The starting design is a 73-residue minibinder whose two helices lie along a helical surface of its target, biogenesis of lysosome-related organelles complex 1 subunit 7 from Petrosaviidae.

Target: MDDGDIPATSRASSEPSASGGGGVDGAEGPAGGHEGWDALARAIASTLGAVMREFDSRAEGTARSQNELYLSLDRLTGELDILLEDAPLPFIMQYAAKISTLCKRVSALNLLLKSIQRRIDNMDQMLSTGLPTGIA

Starting binder: SLKKVIKEFKKVIKQTDKSQKNYSKAEKKLKKALKKSKDDDDDEDEEIIELLDNISEQMNEFQDEAEEIYDEL

The two are predicted to dock like this:
């Protein structure tokens, strides 16, 4: 009586059940030692989703503030035009060039923020549709 | 007048500081969450971290340049 092989039944963790019909084998509440790991994994996914949504909200607020910066810099250019009538031209041209550079940098920052928001949205969508099969 | 220009530049500096603080708070939380998550999207996590660092560095450079212009006025 030595062919009593212990079947390794914990290997059937493949997800692609065509109809899912046989997946409800009383594993609905495994109160064993396994529930701690599932709860931890859920907490991590929930926390990551909440942090990504907070980032999106703050990034949008930052983009709005940077658009306000752009408008303020444009107004500064207009104020320098007024000063041109009263001040030496090289003085005005120096600050106008610096302001134009700041406008370009704000535009570049807004583009980078949009790129990050797009990548965060992708991660959030993946978390919402479920985890990819990566359970080792 | 020059006083108007100086006042407007003070607004620019204040708005930049607000944007930096708002972004920095979100960046720190996201970096922590990415480290806890680990896993499948390691390449995407690294790209996001690089973008976060790039924006932070450019905001610091913008703040420094704006403060230099303000000090000259």
């Amino acid at each position: 009586m030595d062919d009593g092989d212990i079947p390794a039944t914990s290997r059937a963790s493949s997800e692609p059940s065509a109809s899912g019909g046989g997946g409800v084998d009383g594993a609905e509440g495994p109160a064993g030692g396994h529930e701690g790991w599932d709860a931890l994994a859920r907490a991590i996914a929930s926390t990551l989703g909440a942090v990504m949504r907070e980032f999106d909200s703050r990034a949008e607020g930052t983009a709005r503030s940077q658009n306000e910066l752009y408008l303020s810099l444009d107004r500064l250019t207009g104020e320098l035009d007024i000063l041109l009538e009263d001040a030496p031209l090289p003085f005005i041209m120096q600050y106008a060039a610096k302001i134009s550079t700041l406008c370009k940098r704000v535009s570049a920052l807004n583009l980078l923020l949009k790129s990050i928001q797009r990548r965060i949205d992708n991660m959030d969508q993946m978390l919402s549709t479920g985890l990819p099969t990566g359970i080792a | 007048s020059l006083k108007k220009v100086i006042k407007e530049f003070k607004k620019v500096i204040k708005q930049t500081d607000k944007s930096q603080k708002n972004y920095s708070k979100a960046e720190k939380k996201l970096k922590k969450a990415l480290k806890k998550s680990k896993d499948d999207d390691d390449d995407e996590d690294e790209e996001i971290i690089e973008l976060l660092d790039n924006i932070s560095e450019q905001m610091n450079e913008f703040q420094d340049e704006a403060e230099e212009i303000y000090d000259e006025l």

The binder's Phe9, Tyr23, Leu30, Ile55 and Phe62 meet a long, leucine-rich stripe, while its glutamates pair with basic target residues alongside. All structures and effects on binding here are a prediction model's plausible guesses, not measurements. Each mutant is made from, and compared with, the best design so far, called the template.

## Mutant 1

Q: What happens when V12A and Q15A shorten two side chains on the first helix?

A: The mutant scores far above the start. Val12 touched target Leu69 and Leu73, whereas Ala12 keeps only Leu69. Gln15 also lay against target Leu69, while Ala15 just grazes Ser65. Smaller side chains may let the helix settle better, though neither substitution is tested alone. Both enter the template.

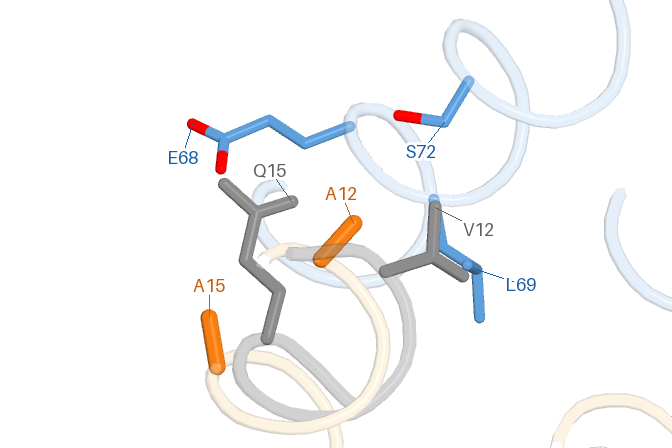
V12A and Q15A near target Glu68, Leu69 and Ser72, with old side chains overlaid in gray, new ones in orange and target residues in blue. Here and below, any dashes link polar atoms that lie close in one sampled model; the discussion ignores those that don't recur across predictions.

## Mutant 2

Q: How do T16H, A26G and L51E fare?

A: They bring a predicted gain. Glu51 keeps leucine's contact with target Ile116 and adds a salt bridge to Arg119. His16 stays on target Leu69 but gives up threonine's contacts with Ser65 and Gln66, and Gly26 largely withdraws from target Phe55 and Arg58. Elsewhere, the binder's Ser1 backbone gains a hydrogen bond to target Glu79. The credit cannot be divided, and all three carry forward.

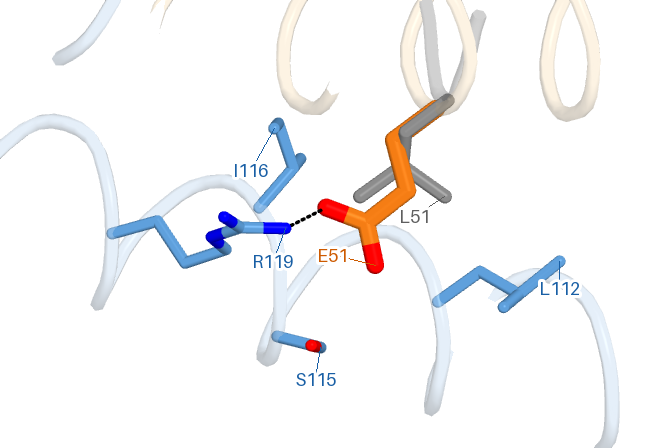
L51E beside target Leu112, Ser115, Ile116 and Arg119.

## Mutant 3

Q: What comes of changing charges with K4E, D45Q and E47Q?

A: The ranking hardly moves, so the template stays. Glu4 still touches target Glu79, now with a like charge. Gln45 rests more fully on target Met123, and Gln47 trades a salt bridge to target Arg119 for a hydrogen bond. These changes may be minor or may cancel.

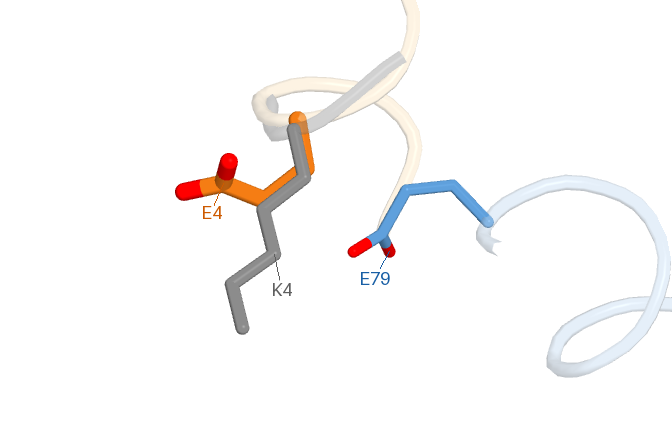
K4E beside target Glu79.

## Mutant 4

Q: What do three valines, A12V, L34V and M59V, do?

A: They cause a large predicted loss and are dropped. The template's Ala12 sits on target Leu73, but Val12 meets Glu68, Leu69 and Ser72, and the binder's N-terminus loses contacts with target Glu79 and Leu80. Position 34 remains marginal, and Val59 still reaches target Leu109. Valine's branched shape, less suited to helices, may disturb the fit.

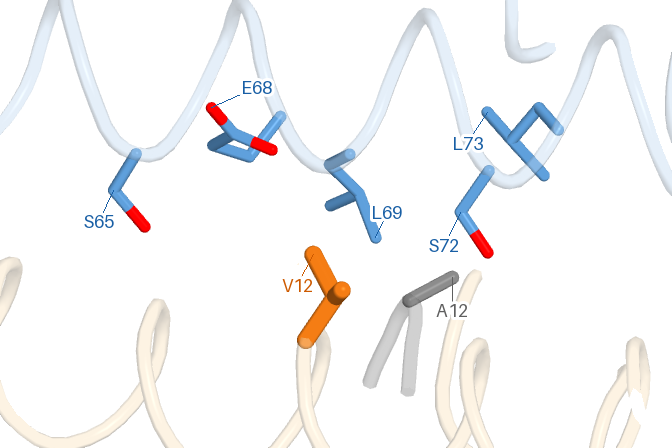
A12V among target Glu68, Leu69, Ser72 and Leu73.

## Mutant 5

Q: Where do G26A and E65T leave the design?

A: It ranks lower, and neither is kept. Ala26 restores packing against target Phe55 and Arg58, while Thr65 replaces a salt bridge to target Arg105 with a hydrogen bond. The same N-terminal contacts disappear, so better local packing may come at a distant cost.

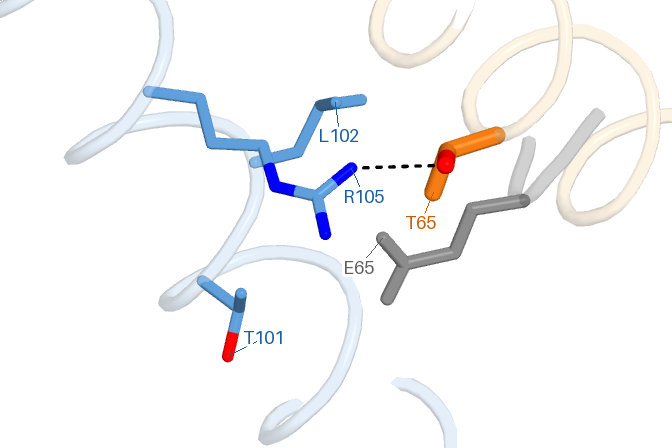
E65T near target Thr101, Leu102 and Arg105.

## Mutant 6

Q: What is the effect of K18T, S19Y and M59S?

A: The predicted effect is negative, and the template stands. Thr18 loses lysine's salt bridge to target Glu68. Tyr19 spreads over target Gly61, Thr62 and Ser65 but lacks serine's hydrogen bond to Gln66, and Ser59 scarcely reaches target Leu109, where methionine packed. The added ring apparently cannot offset the losses.

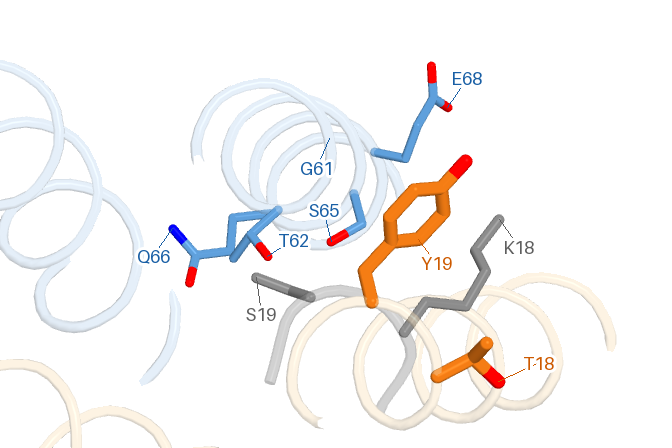
S19Y and K18T with target Gly61, Thr62, Ser65, Gln66 and Glu68.

## Mutant 7

Q: What if Q58N, E61D and E72D each remove one carbon?

A: The mutant ranks worse and is set aside. Position 58 shifts from target Leu109 to Leu112, and Asp61 loses the salt bridge to target Arg105, although Asp72 keeps the one to target Lys98. Reach seems to matter as well as charge.

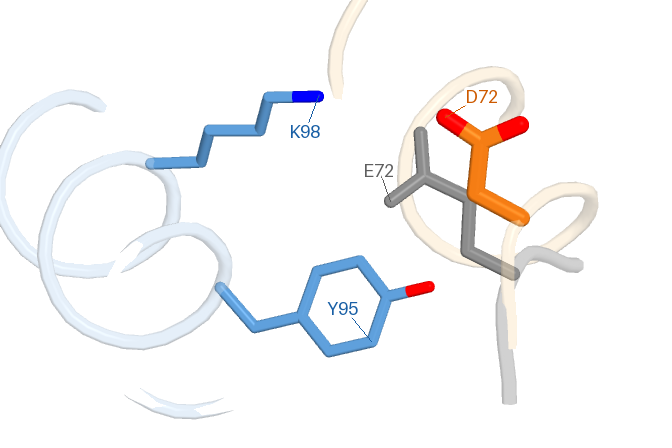
E72D beside target Tyr95 and Lys98.

## Mutant 8

Q: How does the design respond to K25N, K29N and E51K?

A: It scores level with the template, which stays. Asn25 removes a positive charge near target Arg58, Asn29 loses the salt bridge to target Glu54, and Lys51 faces target Arg119 with a like charge while still touching Ile116. Both lost bridges look dispensable, unless relief at position 25 compensates.

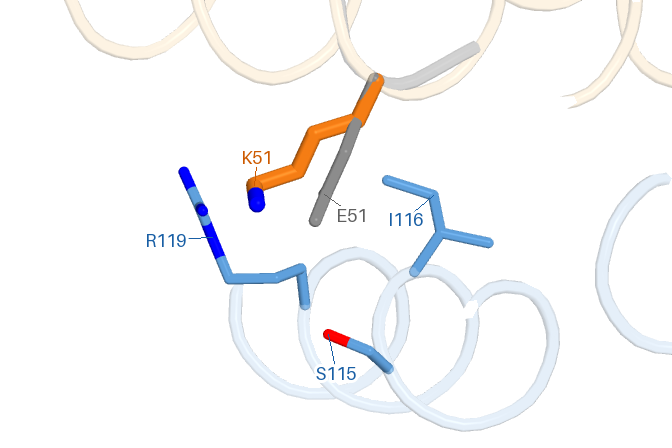
E51K near target Ser115, Ile116 and Arg119.

## Mutant 9

Q: What follows from A12V, H16Y and N22E?

A: A predicted loss, so none is retained. Tyr16 adds a hydrogen bond to target Gln66, and Glu22 exchanges some of asparagine's hydrogen bonding for a salt bridge to target Arg58. However, Val12 again leaves target Leu73 and the binder's N-terminus loses contacts, casting further suspicion on valine there.

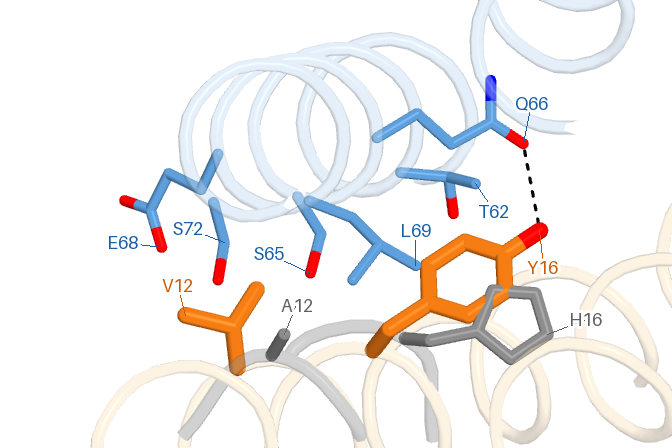
A12V and H16Y, old binder overlaid on the new pose, near target Ser65, Gln66, Leu69 and Ser72.

## Mutant 10

Q: How do K4Y and E72I, near the binder's ends, compare?

A: They score below the template and are discarded. Tyr4 only brushes target Glu79, where lysine packed, and Ile72 touches target Lys98 without glutamate's salt bridge. These charged target residues may prefer oppositely charged partners.

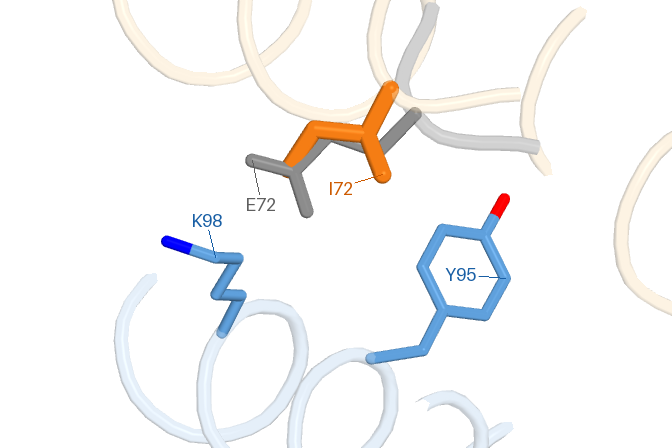
E72I beside target Tyr95 and Lys98.

## Mutant 11

Q: What about Y23I and M59V?

A: The pair ranks far worse and is dropped. Tyr23 spanned target Phe55 and Leu113, whereas Ile23 meets Phe55, Arg58 and Ala59 and misses Leu113. Val59 keeps methionine's contact with target Leu109. Losing the ring's span is a plausible cause, but Val59 also features in mutant 4's large loss.

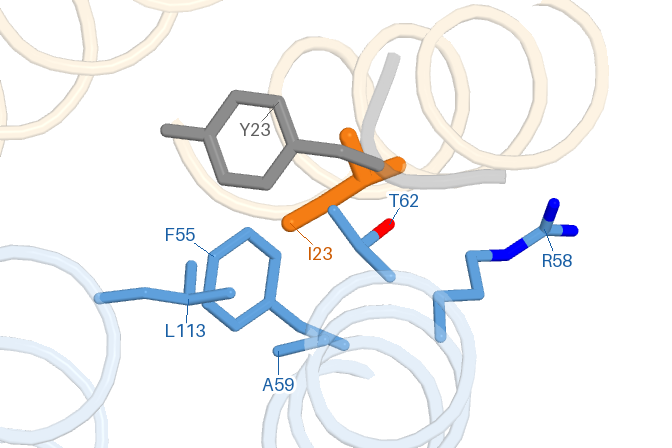
Y23I among target Phe55, Arg58, Ala59, Thr62 and Leu113.

## Mutant 12

Q: What changes with D45Y, E47Q and E51V?

A: The predicted effect is neutral, leaving the template in place. Tyr45 packs against target Leu48 and Met123, where aspartate made little contact. Positions 47 and 51 lose their salt bridges to target Arg119, though Gln47 hydrogen-bonds to it and Val51 stays on target Ile116. New packing may balance lost charge pairing.

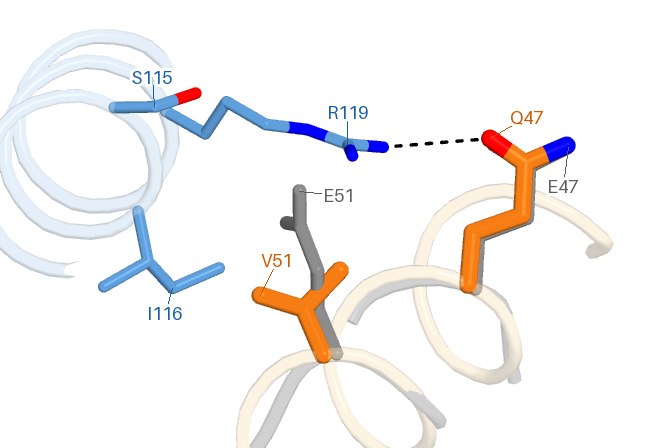
E51V and E47Q near target Ser115, Ile116 and Arg119.

## Mutant 13

Q: Where does the combination K4H, E8T and E51N rank?

A: Lower than the template, which remains. His4 lets go of target Glu79, Thr8 loses the salt bridge to target Arg75 and packing on Leu76, and Asn51 only skims its former target partners Ile116 and Arg119. Each sheds contacts, so any could contribute.

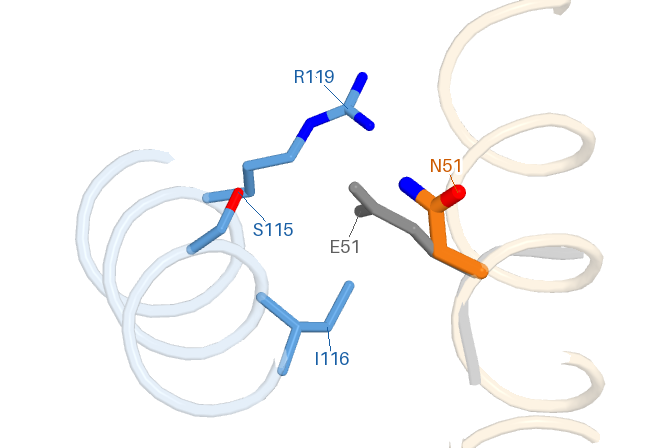
E51N near target Ser115, Ile116 and Arg119.

## Mutant 14

Q: What do H16Q, S37K and E65T do together?

A: They rank about the same and are not adopted. Gln16 touches target Leu69 as histidine did, Lys37 makes fuller contact with target Leu48, and Thr65 again swaps its salt bridge to target Arg105 for a hydrogen bond. This hints that Ala26 contributed to mutant 5's loss, without proving it.

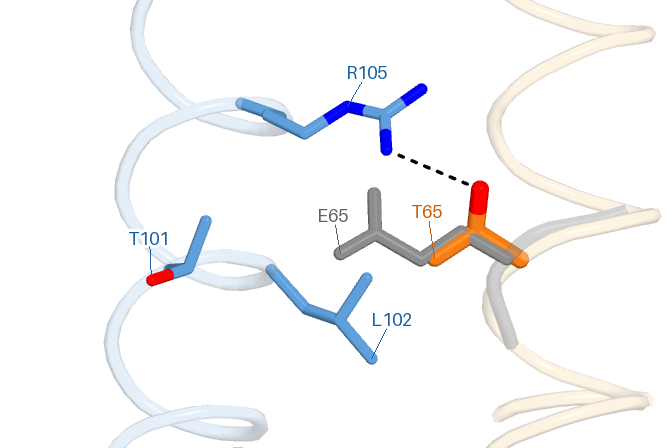
E65T with target Thr101, Leu102 and Arg105.

## Mutant 15

Q: What if K11S and K29I remove two lysines?

A: There is no clear predicted change, and the template holds. Ser11 removes a like charge near target Arg75, while Ile29 gives up the salt bridge to target Glu54 and rests on Val51. The trade appears roughly even.

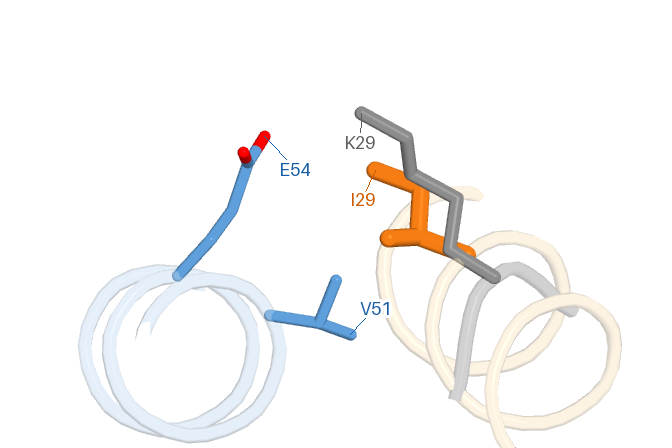
K29I beside target Val51 and Glu54.

## Mutant 16

Q: How do Q58I and E61K turn out?

A: The mutant scores below the template and is not kept. Ile58 touches target Leu109 just as glutamine did, but Lys61 replaces a salt bridge to target Arg105 with a neighboring positive charge. Repulsion is the likelier explanation, consistent with the loss of that bridge in mutant 7.

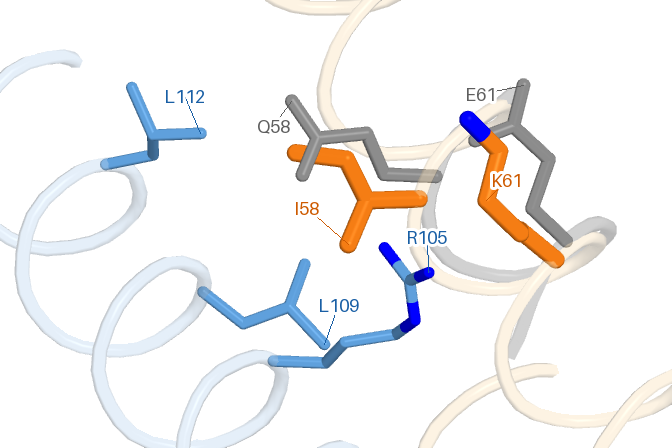
Q58I and E61K near target Arg105, Leu109 and Leu112.

## Mutant 17

Q: What results from E8M and A66D?

A: The predicted effect is strongly negative, and both are dropped. Met8 touches target Arg75 but loses the salt bridge and the contact with Leu76. Ala66 nestled against target Leu102, which Asp66 hardly contacts. A carboxylate beside leucine is probably costly, though the two effects cannot be separated.

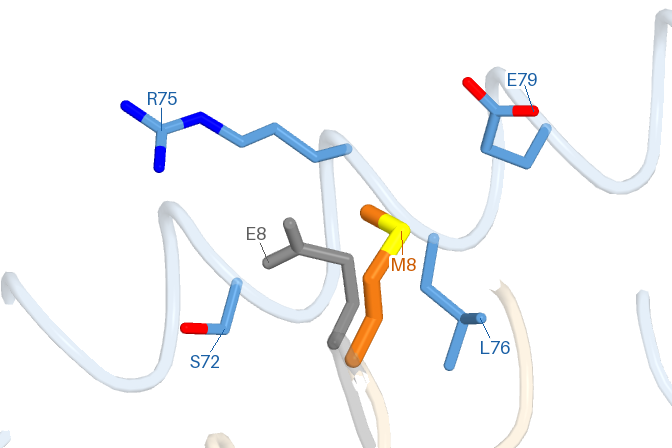
E8M among target Ser72, Arg75, Leu76 and Glu79.

## What the target wants

The best design is mutant 2, which carries V12A, Q15A, T16H, A26G and L51E and ranks far higher than the start.

Final binder: SLKKVIKEFKKAIKAHDKSQKNYSKGEKKLKKALKKSKDDDDDEDEEIIEELDNISEQMNEFQDEAEEIYDEL

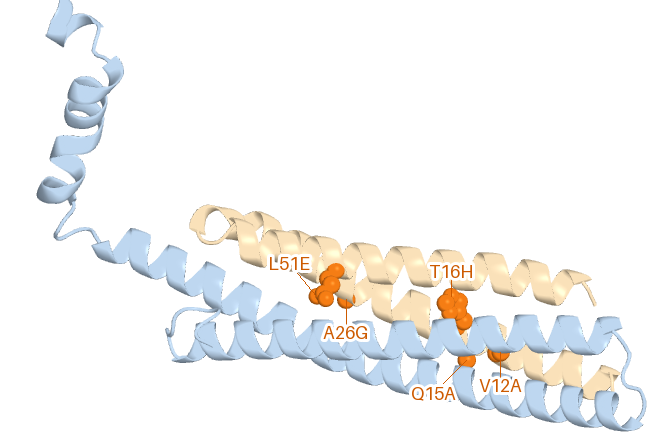
The final complex, with the target pale blue, the binder pale orange and side chains that differ from the start as orange spheres.

The predictions favor a long hydrophobic face, formed by the binder's Phe9, Tyr23, Leu30, Ile48, Leu52, Ile55, Met59, Phe62 and Ile69, though only positions 23 and 59 among these were varied. They also favor small residues at binder positions 12 and 15, near target Leu69 and Leu73, and perhaps at 26 and 66.

Along the edges, they favor glutamates at binder positions 8, 61 and 72, reaching target Arg75, Arg105 and Lys98, and an N-terminus seated against target Glu79. Binder positions 29, 45, 47 and 51 appear more tolerant. Because substitutions always came in groups, the things to avoid are inferred: valine at 12 or 59, losing the ring at 23, a short or positive side chain at 61, and aspartate at 66.